Our target is the Tat pathway signal sequence protein from leotiomyceta: MNDEESLSCGVLNFADFMTPPGNVRYPMVYNLTYTREPTDETNAAWDAMFPTGVGFVKHPEISPELSGIAVFHELHCVNMLRVGYYAALNGNIAEMQHIHDHNKRPDPHHLRHCFDYLRQSLICNADTNLEPVDFELGGVTGWKFERTCRNFDKVKEWAEEWHSWDPAIEQPGRR

Our starting binder is this nanobody, numbered sequentially: EVQLVESGGGVVQPGGSLRLSCVASRIIFFMPAMAWYRQTPGNQRDWLATIILMSTRKYADSVKGRFTVSRDNAKNTVYLQMNSLRPEDTALYYCRDEILKYWGQGTLVTVSS

Modelled complex:
């Protein structure tokens, strides 16, 4: 059957692929803490974005087997690129490459994984929020504007509820 | 299947130091929560320390101030630095992935003169 719903979809859908996902307004405000080199302080700020269980979950119906929620893998990858960037600036790239299992070079290849993983993740999500051009600056900064987004706080809250972490290790000292 | 491999165990005098390492037998992209345990014959494995993500560290009271857990995410390796070692620290030391629940095979630490 092709009813009013099907016809409405055909008429309205030229613009529907441009509707941003979700319905939460999110202010894009630059924060230097997340851009600085790894220290106890900056690493703690990055860690705080993750739920209990680090985004790994089991749910009887949605994910009966262990799964990672992709946004936390993406955040981890951005953080690893930050670590790699500062290691390169400080001349520490050779030390990052010294982890060998003889015929393999383990660590730089993990960082290379993050480039392609993030590229594909961004394409998959296809964020259609529009960022006005700043003609005095001659470009787009992306800051000082709001996006329409998924509710990240609710995603994190759900991941905390369904985390796969052994309860005994959530607070290791409390066994 | 991924296996965790501990290394760095050995014989050391009381008051000495050792650094244990834990690495996966093949490349693992993400090890978000790693822990160290130890076991003496006839006893349960005792939890010692956990490192979560980049910097969150927790310790059992028995090793606080003497042992330090750390990681090098670039090398996909977790470390246990053991200082001021005592004869009662003699044990088989294991690392564990607390999310995937994999155990290593263990590395022996013997503290004696």
């Amino acid at each position: 059957m092709n009813d009013e719903e099907s016809l409405s979809c055909g008429v309205l859908n030229f613009a529907d692929f441009m509707t941003p996902p979700g319905n939460v307004r999110y202010p894009m405000v630059y924060n230097l803490t997340y851009t600085r080199e790894p220290t106890d302080e900056t690493n703690a700020a990055w860690d705080a974005m993750f739920p209990t269980g680090v985004g790994f979950v089991k749910h009887p119906e949605i994910s009966p087997e262990l799964s990672g929620i992709a946004v936390f893998h993406e955040l981890h990858c951005v953080n690893m690129l930050r670590v790699g960037y500062y290691a390169a600036l400080n001349g520490n790239i050779a030390e990052m490459q010294h982890i060998h299992d003889h015929n393999k070079r383990p660590d730089p290849h993990h960082l290379r994984h993050c480039f392609d993983y993030l590229r594909q993740s961004l394409i998959c999500n296809a964020d259609t929020n529009l960022e006005p051009v700043d003609f005095e600056l001659g470009g787009v900064t992306g800051w000082k504007f709001e996006r329409t987004c998924r509710n990240f706080d609710k995603v994190k809250e759900w991941a905390e509820e369904w985390h796969s972490w052994d309860p005994a290790i959530e607070q290791p000292g409390r066994r | 299947e991924v296996q965790l491999v501990e290394s760095g165990g050995g014989v050391v005098q009381p008051g000495g130091s050792l650094r244990l390492s834990c690495v996966a037998s093949r490349i693992i992209f993400f090890m978000p929560a790693m822990a160290w345990y130890r076991q003496t014959p006839g006893n349960q494995r005792d939890w010692l320390a956990t490192i979560i993500l980049m910097s969150t560290r927790k310790y059992a009271d028995s090793v606080k101030g003497r042992f330090t857990v750390s990681r090098d995410n670039a090398k996909n390796t977790v470390y246990l630095q053991m200082n001021s070692l005592r004869p009662e620290d003699t044990a088989l030391y294991y690392c564990r992935d607390e999310i995937l629940k994999y155990w290593g095979q263990g590395t022996l630490v013997t503290v004696s003169s």

Every structure and outcome here is a computed prediction, and none comes from an assay.

We begin with glycine in place of the binder's Ser55, in CDR2, whose side chain and backbone both hydrogen-bond to the target's Asp47. With this mutation, the complex is predicted to form less readily. Only the backbone bond survives, and as the binder shifts, its Phe29 loses some packing. Glycine probably costs both a polar contact and loop stiffness. The starting design remains our reference, the best so far.

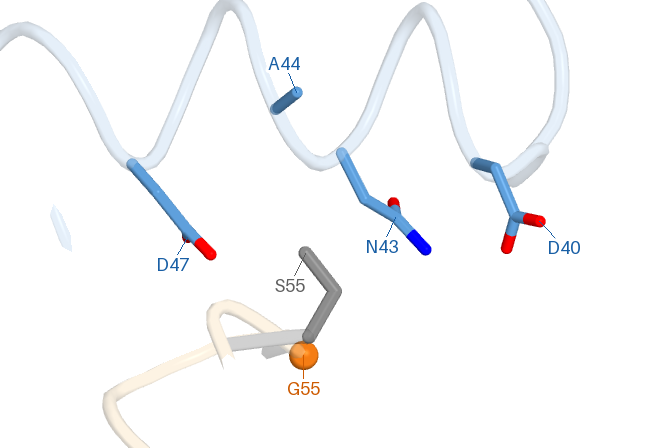
Glycine in place of Ser55 near target Asp47, with the old side chain gray, the new residue orange and target residues blue. Throughout, dashed lines are the polar contacts of just the one model drawn; some don't hold up in repeat predictions, and the text doesn't count them.

Next comes leucine in place of Ala33, a CDR1 residue resting against the target's Trp165. In a word, the prediction is better. Leucine keeps that contact, and the binder resettles, bringing its framework Tyr37 against target Ala168 and Ile169. A larger hydrophobic side chain plausibly covers the tryptophan ring more fully. Leu33 joins the reference.

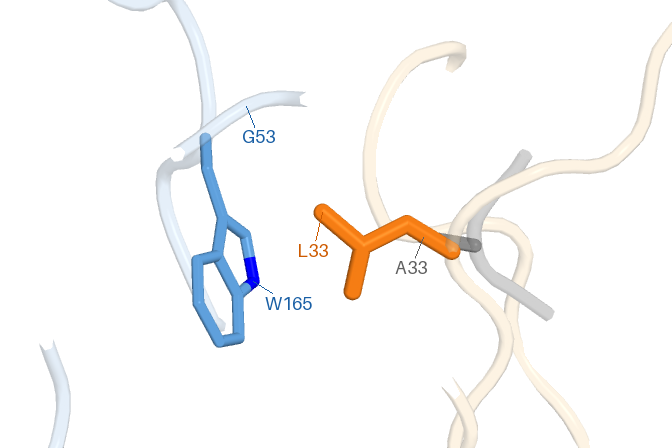
Leucine in place of Ala33, with target Gly53 and Trp165.

Back to Ser55 and its bonds to the target's Asp47. If asparagine is introduced here, binding is expected to stay about the same. It keeps the backbone bond, touches target Asn43 and hydrogen-bonds to the backbone of target Asp40. Another small polar residue apparently serves equally well, and we keep serine.

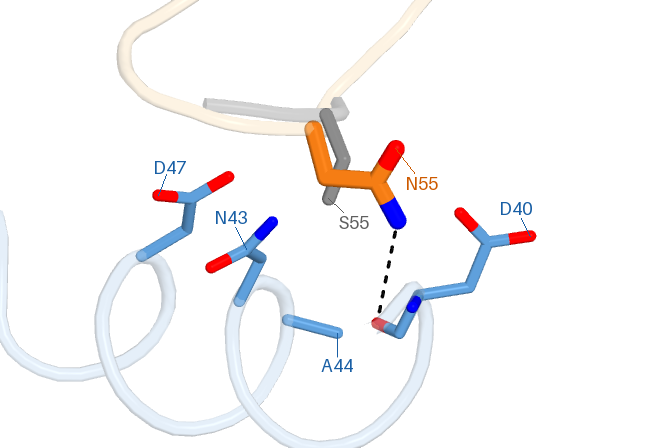
Asparagine in place of Ser55, with target Asp40, Asn43 and Asp47.

This step pairs aspartate in place of Phe30, which touches target His76, with asparagine in place of CDR3's Ile99, which lies against target Gly53, Phe56, Leu66 and Trp165. With both in place, the modelled binder underperforms the reference. Asp30 finds no lasting partner, while Asn99 touches Phe56 and bonds to Gly53's backbone. Lost hydrophobic packing is the likely cost, though I can't apportion it. We keep neither.

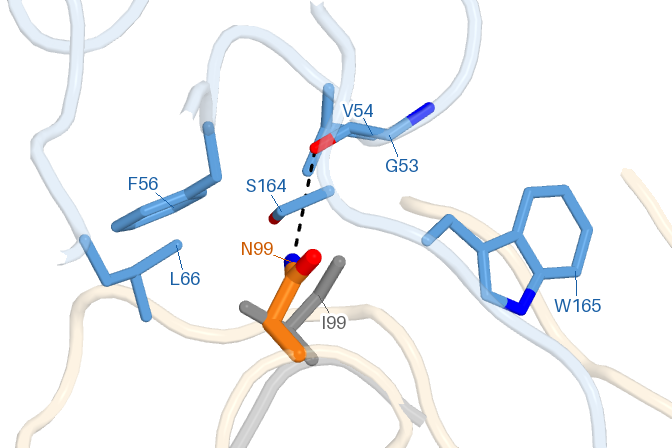
Asparagine in place of Ile99, with target Gly53, Phe56, Leu66 and Trp165.

Now take valine in place of Met34, a CDR1 residue with no persistent contact with the target. The complex is predicted to form more readily. Valine makes no such contact either, so the interface doesn't explain the gain. We carry Val34 forward.

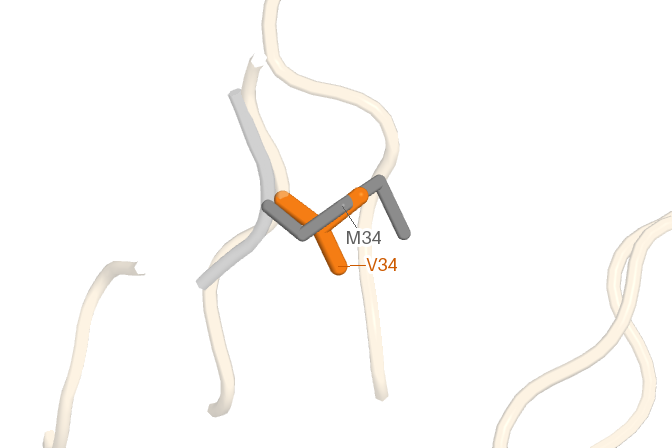
Valine in place of Met34, with no target residue close enough to draw.

Then we have tryptophan in place of Phe30, beside target His76, and phenylalanine in place of CDR2's Lys58, which only grazes the target's tail at Gly173, Arg174 and Arg175. My word for this prediction would be better. Trp30 hydrogen-bonds to His76 and spreads onto target Val54 and Phe56, while Phe58 settles against the tail. The larger ring at 30 may help, as may removing a positive charge near two arginines, but this step can't separate them. Both enter the reference.

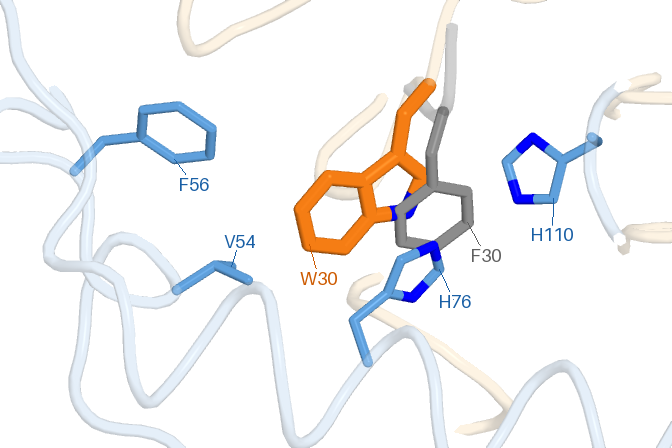
Tryptophan in place of Phe30, with target Val54, Phe56 and His76.

What about methionine in place of that Phe58, lying along the target's tail? If we introduce it, predicted binding stays about the same. Methionine touches target Gln171 and Arg174, suggesting that a nonpolar side chain can serve here without a ring. Phe58 stays.

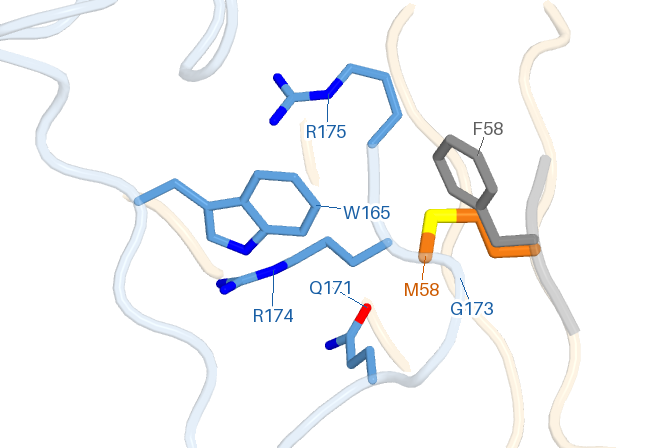
Methionine in place of Phe58, with target Gln171, Gly173, Arg174 and Arg175.

In CDR1, we put lysine in place of Pro32, which touches the target's Val54. So changed, the binder matches the reference in the prediction. Lysine keeps Val54 and reaches target His76, but the binder's Trp30 loses its bond to that histidine and its contact with target Phe56. Gains and losses may cancel, and we retain proline.

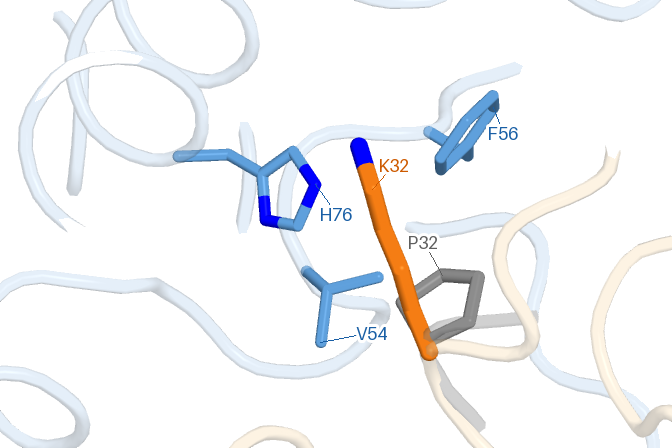
Lysine in place of Pro32, with target Val54, Phe56 and His76.

Over in CDR3, consider tyrosine in place of Glu98, which leans on target Trp165 and hydrogen-bonds to both it and Gln171. The complex is predicted to form far less readily. Tyrosine trades all that for a contact with target Ile169, and the binder's Tyr37 loses its hold on Ala168, Ile169 and Gln171. The bulky ring seems to disrupt a polar network that glutamate's carboxylate supports. Glu98 stays.

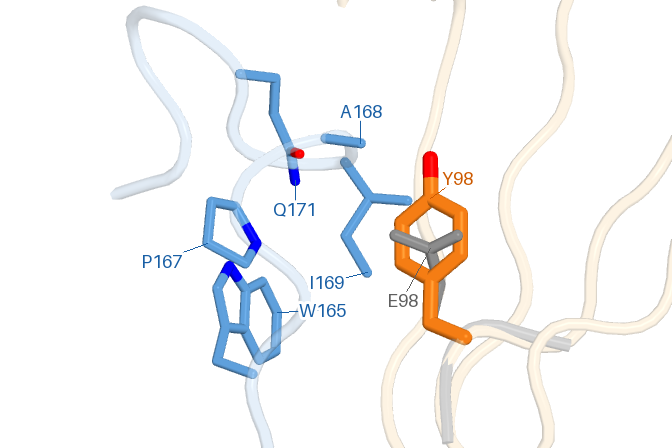
Tyrosine in place of Glu98, with target Trp165, Ile169 and Gln171.

The next step combines leucine in place of CDR1's Ile27, which touches target Asp107, with arginine in place of Leu33, which sits against target Val54 and Trp165. I'd sum up the prediction as much worse. Leu27 now touches target His109. Arg33 still meets Trp165 but brings its charge near the target's Arg174, and the binder shifts, losing contacts from its Tyr37 and Trp47. I suspect repulsion, although both mutations could contribute. Neither is kept.

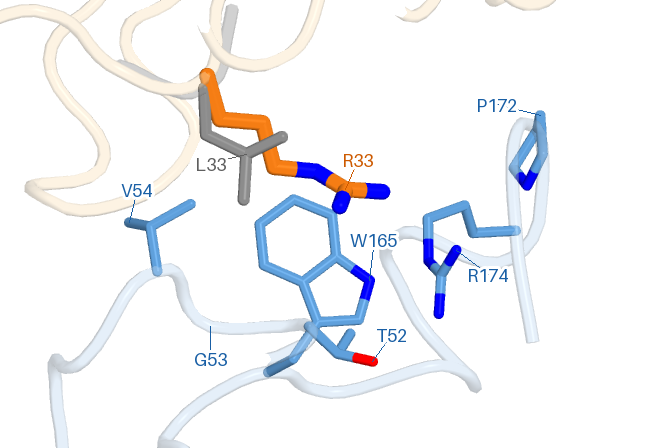
Arginine in place of Leu33, with target Val54, Trp165 and Arg174.

Suppose we introduce valine in place of Ile27, shortening the side chain that reaches target Asp107. Computed binding stays about the same. Valine merely brushes target His109, so the Asp107 contact seems dispensable. The reference is unchanged.

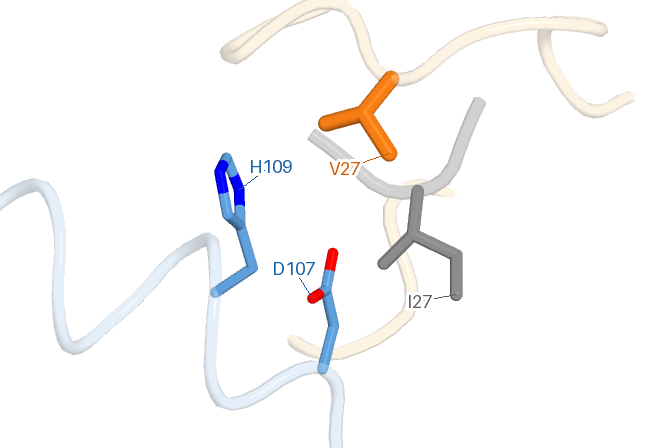
Valine in place of Ile27, with target Asp107 and His109.

Now we put phenylalanine in place of Leu33, against target Val54 and Trp165, and alanine in place of CDR2's Leu53, against target Asp47, Phe50 and Val54. With these, the binder is predicted to fall far below the reference. Phe33 touches target Gly53 and Trp165, Ala53 scarcely reaches the target, and the shifted binder loses contacts from its Trp30 and Tyr37. Too much bulk at 33, too little at 53, or both could be responsible. Both leucines stay.

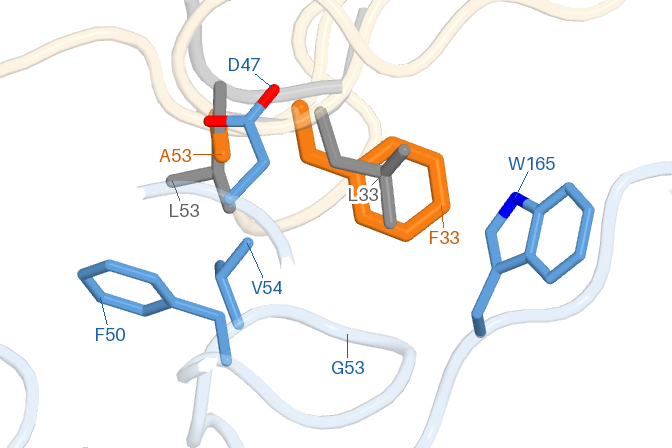
Phenylalanine in place of Leu33 and alanine in place of Leu53, with target Asp47, Phe50, Val54 and Trp165.

Another pair puts alanine back in place of Leu33, beside target Val54 and Trp165, and leucine in place of Ile99, beside target Gly53, Phe56 and Leu66. The complex is expected to form less readily. Ala33 keeps only Trp165, Leu99 exchanges Gly53 for Trp165, and the binder moves, pulling its Tyr37 off the target. That fits the earlier advantage of leucine at 33, though the change at 99 may also matter. We drop both.

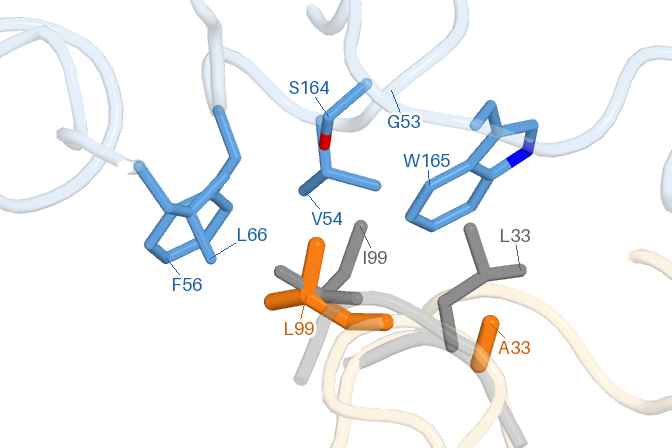
Alanine in place of Leu33 and leucine in place of Ile99, with target Val54, Phe56, Leu66 and Trp165.

Here we have phenylalanine in place of CDR2's Tyr59, which has no regular target partner, and arginine in place of CDR3's Lys101, which forms a salt bridge with target Asp166. In a word, the prediction is neutral. Phe59 stays off the interface, while Arg101 swaps the bridge for a hydrogen bond to the backbone of target Ser164, perhaps an even trade. The reference stands.

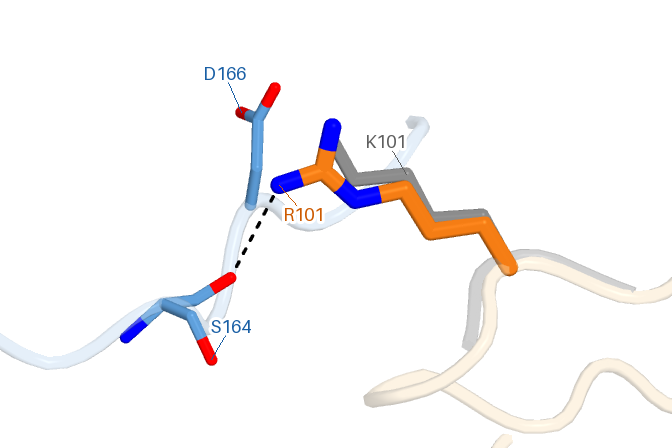
Arginine in place of Lys101, with target Ser164 and Asp166.

We return to leucine in place of Ile27, the neighbor of target Asp107. If it is introduced alone, predicted binding stays about the same. Leucine makes no lasting contact, again suggesting a tolerant position, and we keep isoleucine. This points to Arg33 as the likely cause of the large loss when those two came together.

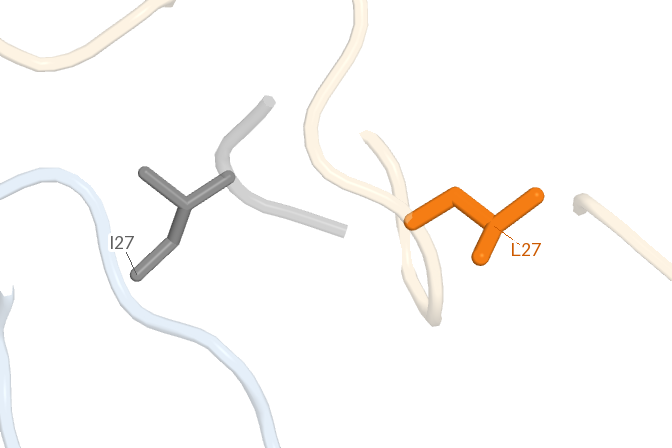
Leucine in place of Ile27, with the old binder laid onto the new pose and no target residue close enough to draw.

Our best design therefore carries Trp30, Leu33, Val34 and Phe58. It is predicted to bind far better than the start, with a confidently modelled interface: EVQLVESGGGVVQPGGSLRLSCVASRIIFWMPLVAWYRQTPGNQRDWLATIILMSTRFYADSVKGRFTVSRDNAKNTVYLQMNSLRPEDTALYYCRDEILKYWGQGTLVTVSS

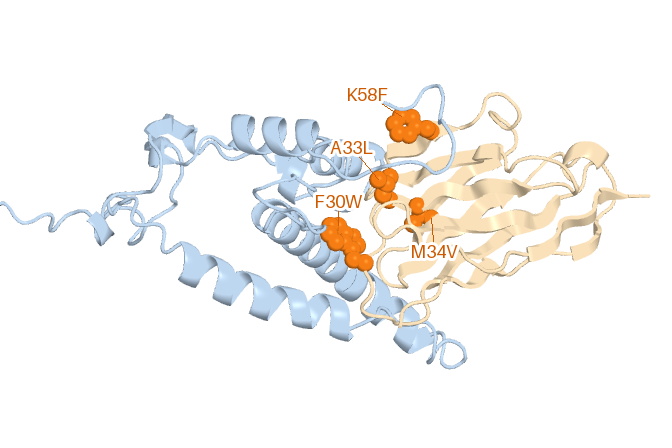
The final complex, with the target pale blue, the binder pale orange and the side chains changed from the start as orange spheres.

So what does this target want? The predictions favor hydrophobic side chains that fit around its Val54, Phe56 and Trp165: leucine at binder position 33 and, on the evidence of paired mutations, tryptophan at 30, leucine at 53 and isoleucine at 99. They favor glutamate at 98, bonding to target Trp165 and Gln171, with the binder's Tyr37 seated nearby. They also favor a small polar residue at 55 beside target Asp47, phenylalanine or methionine at 58 along the target's tail, and valine at 34, for reasons the contacts don't reveal.

Binder positions 27, 32, 59 and 101 tolerate the mutations tried. The predictions argue against glycine at 55, tyrosine at 98 and, most likely, positive charge at 33. They also disfavor making 30 and 99 polar together, or enlarging 33 while shrinking 53.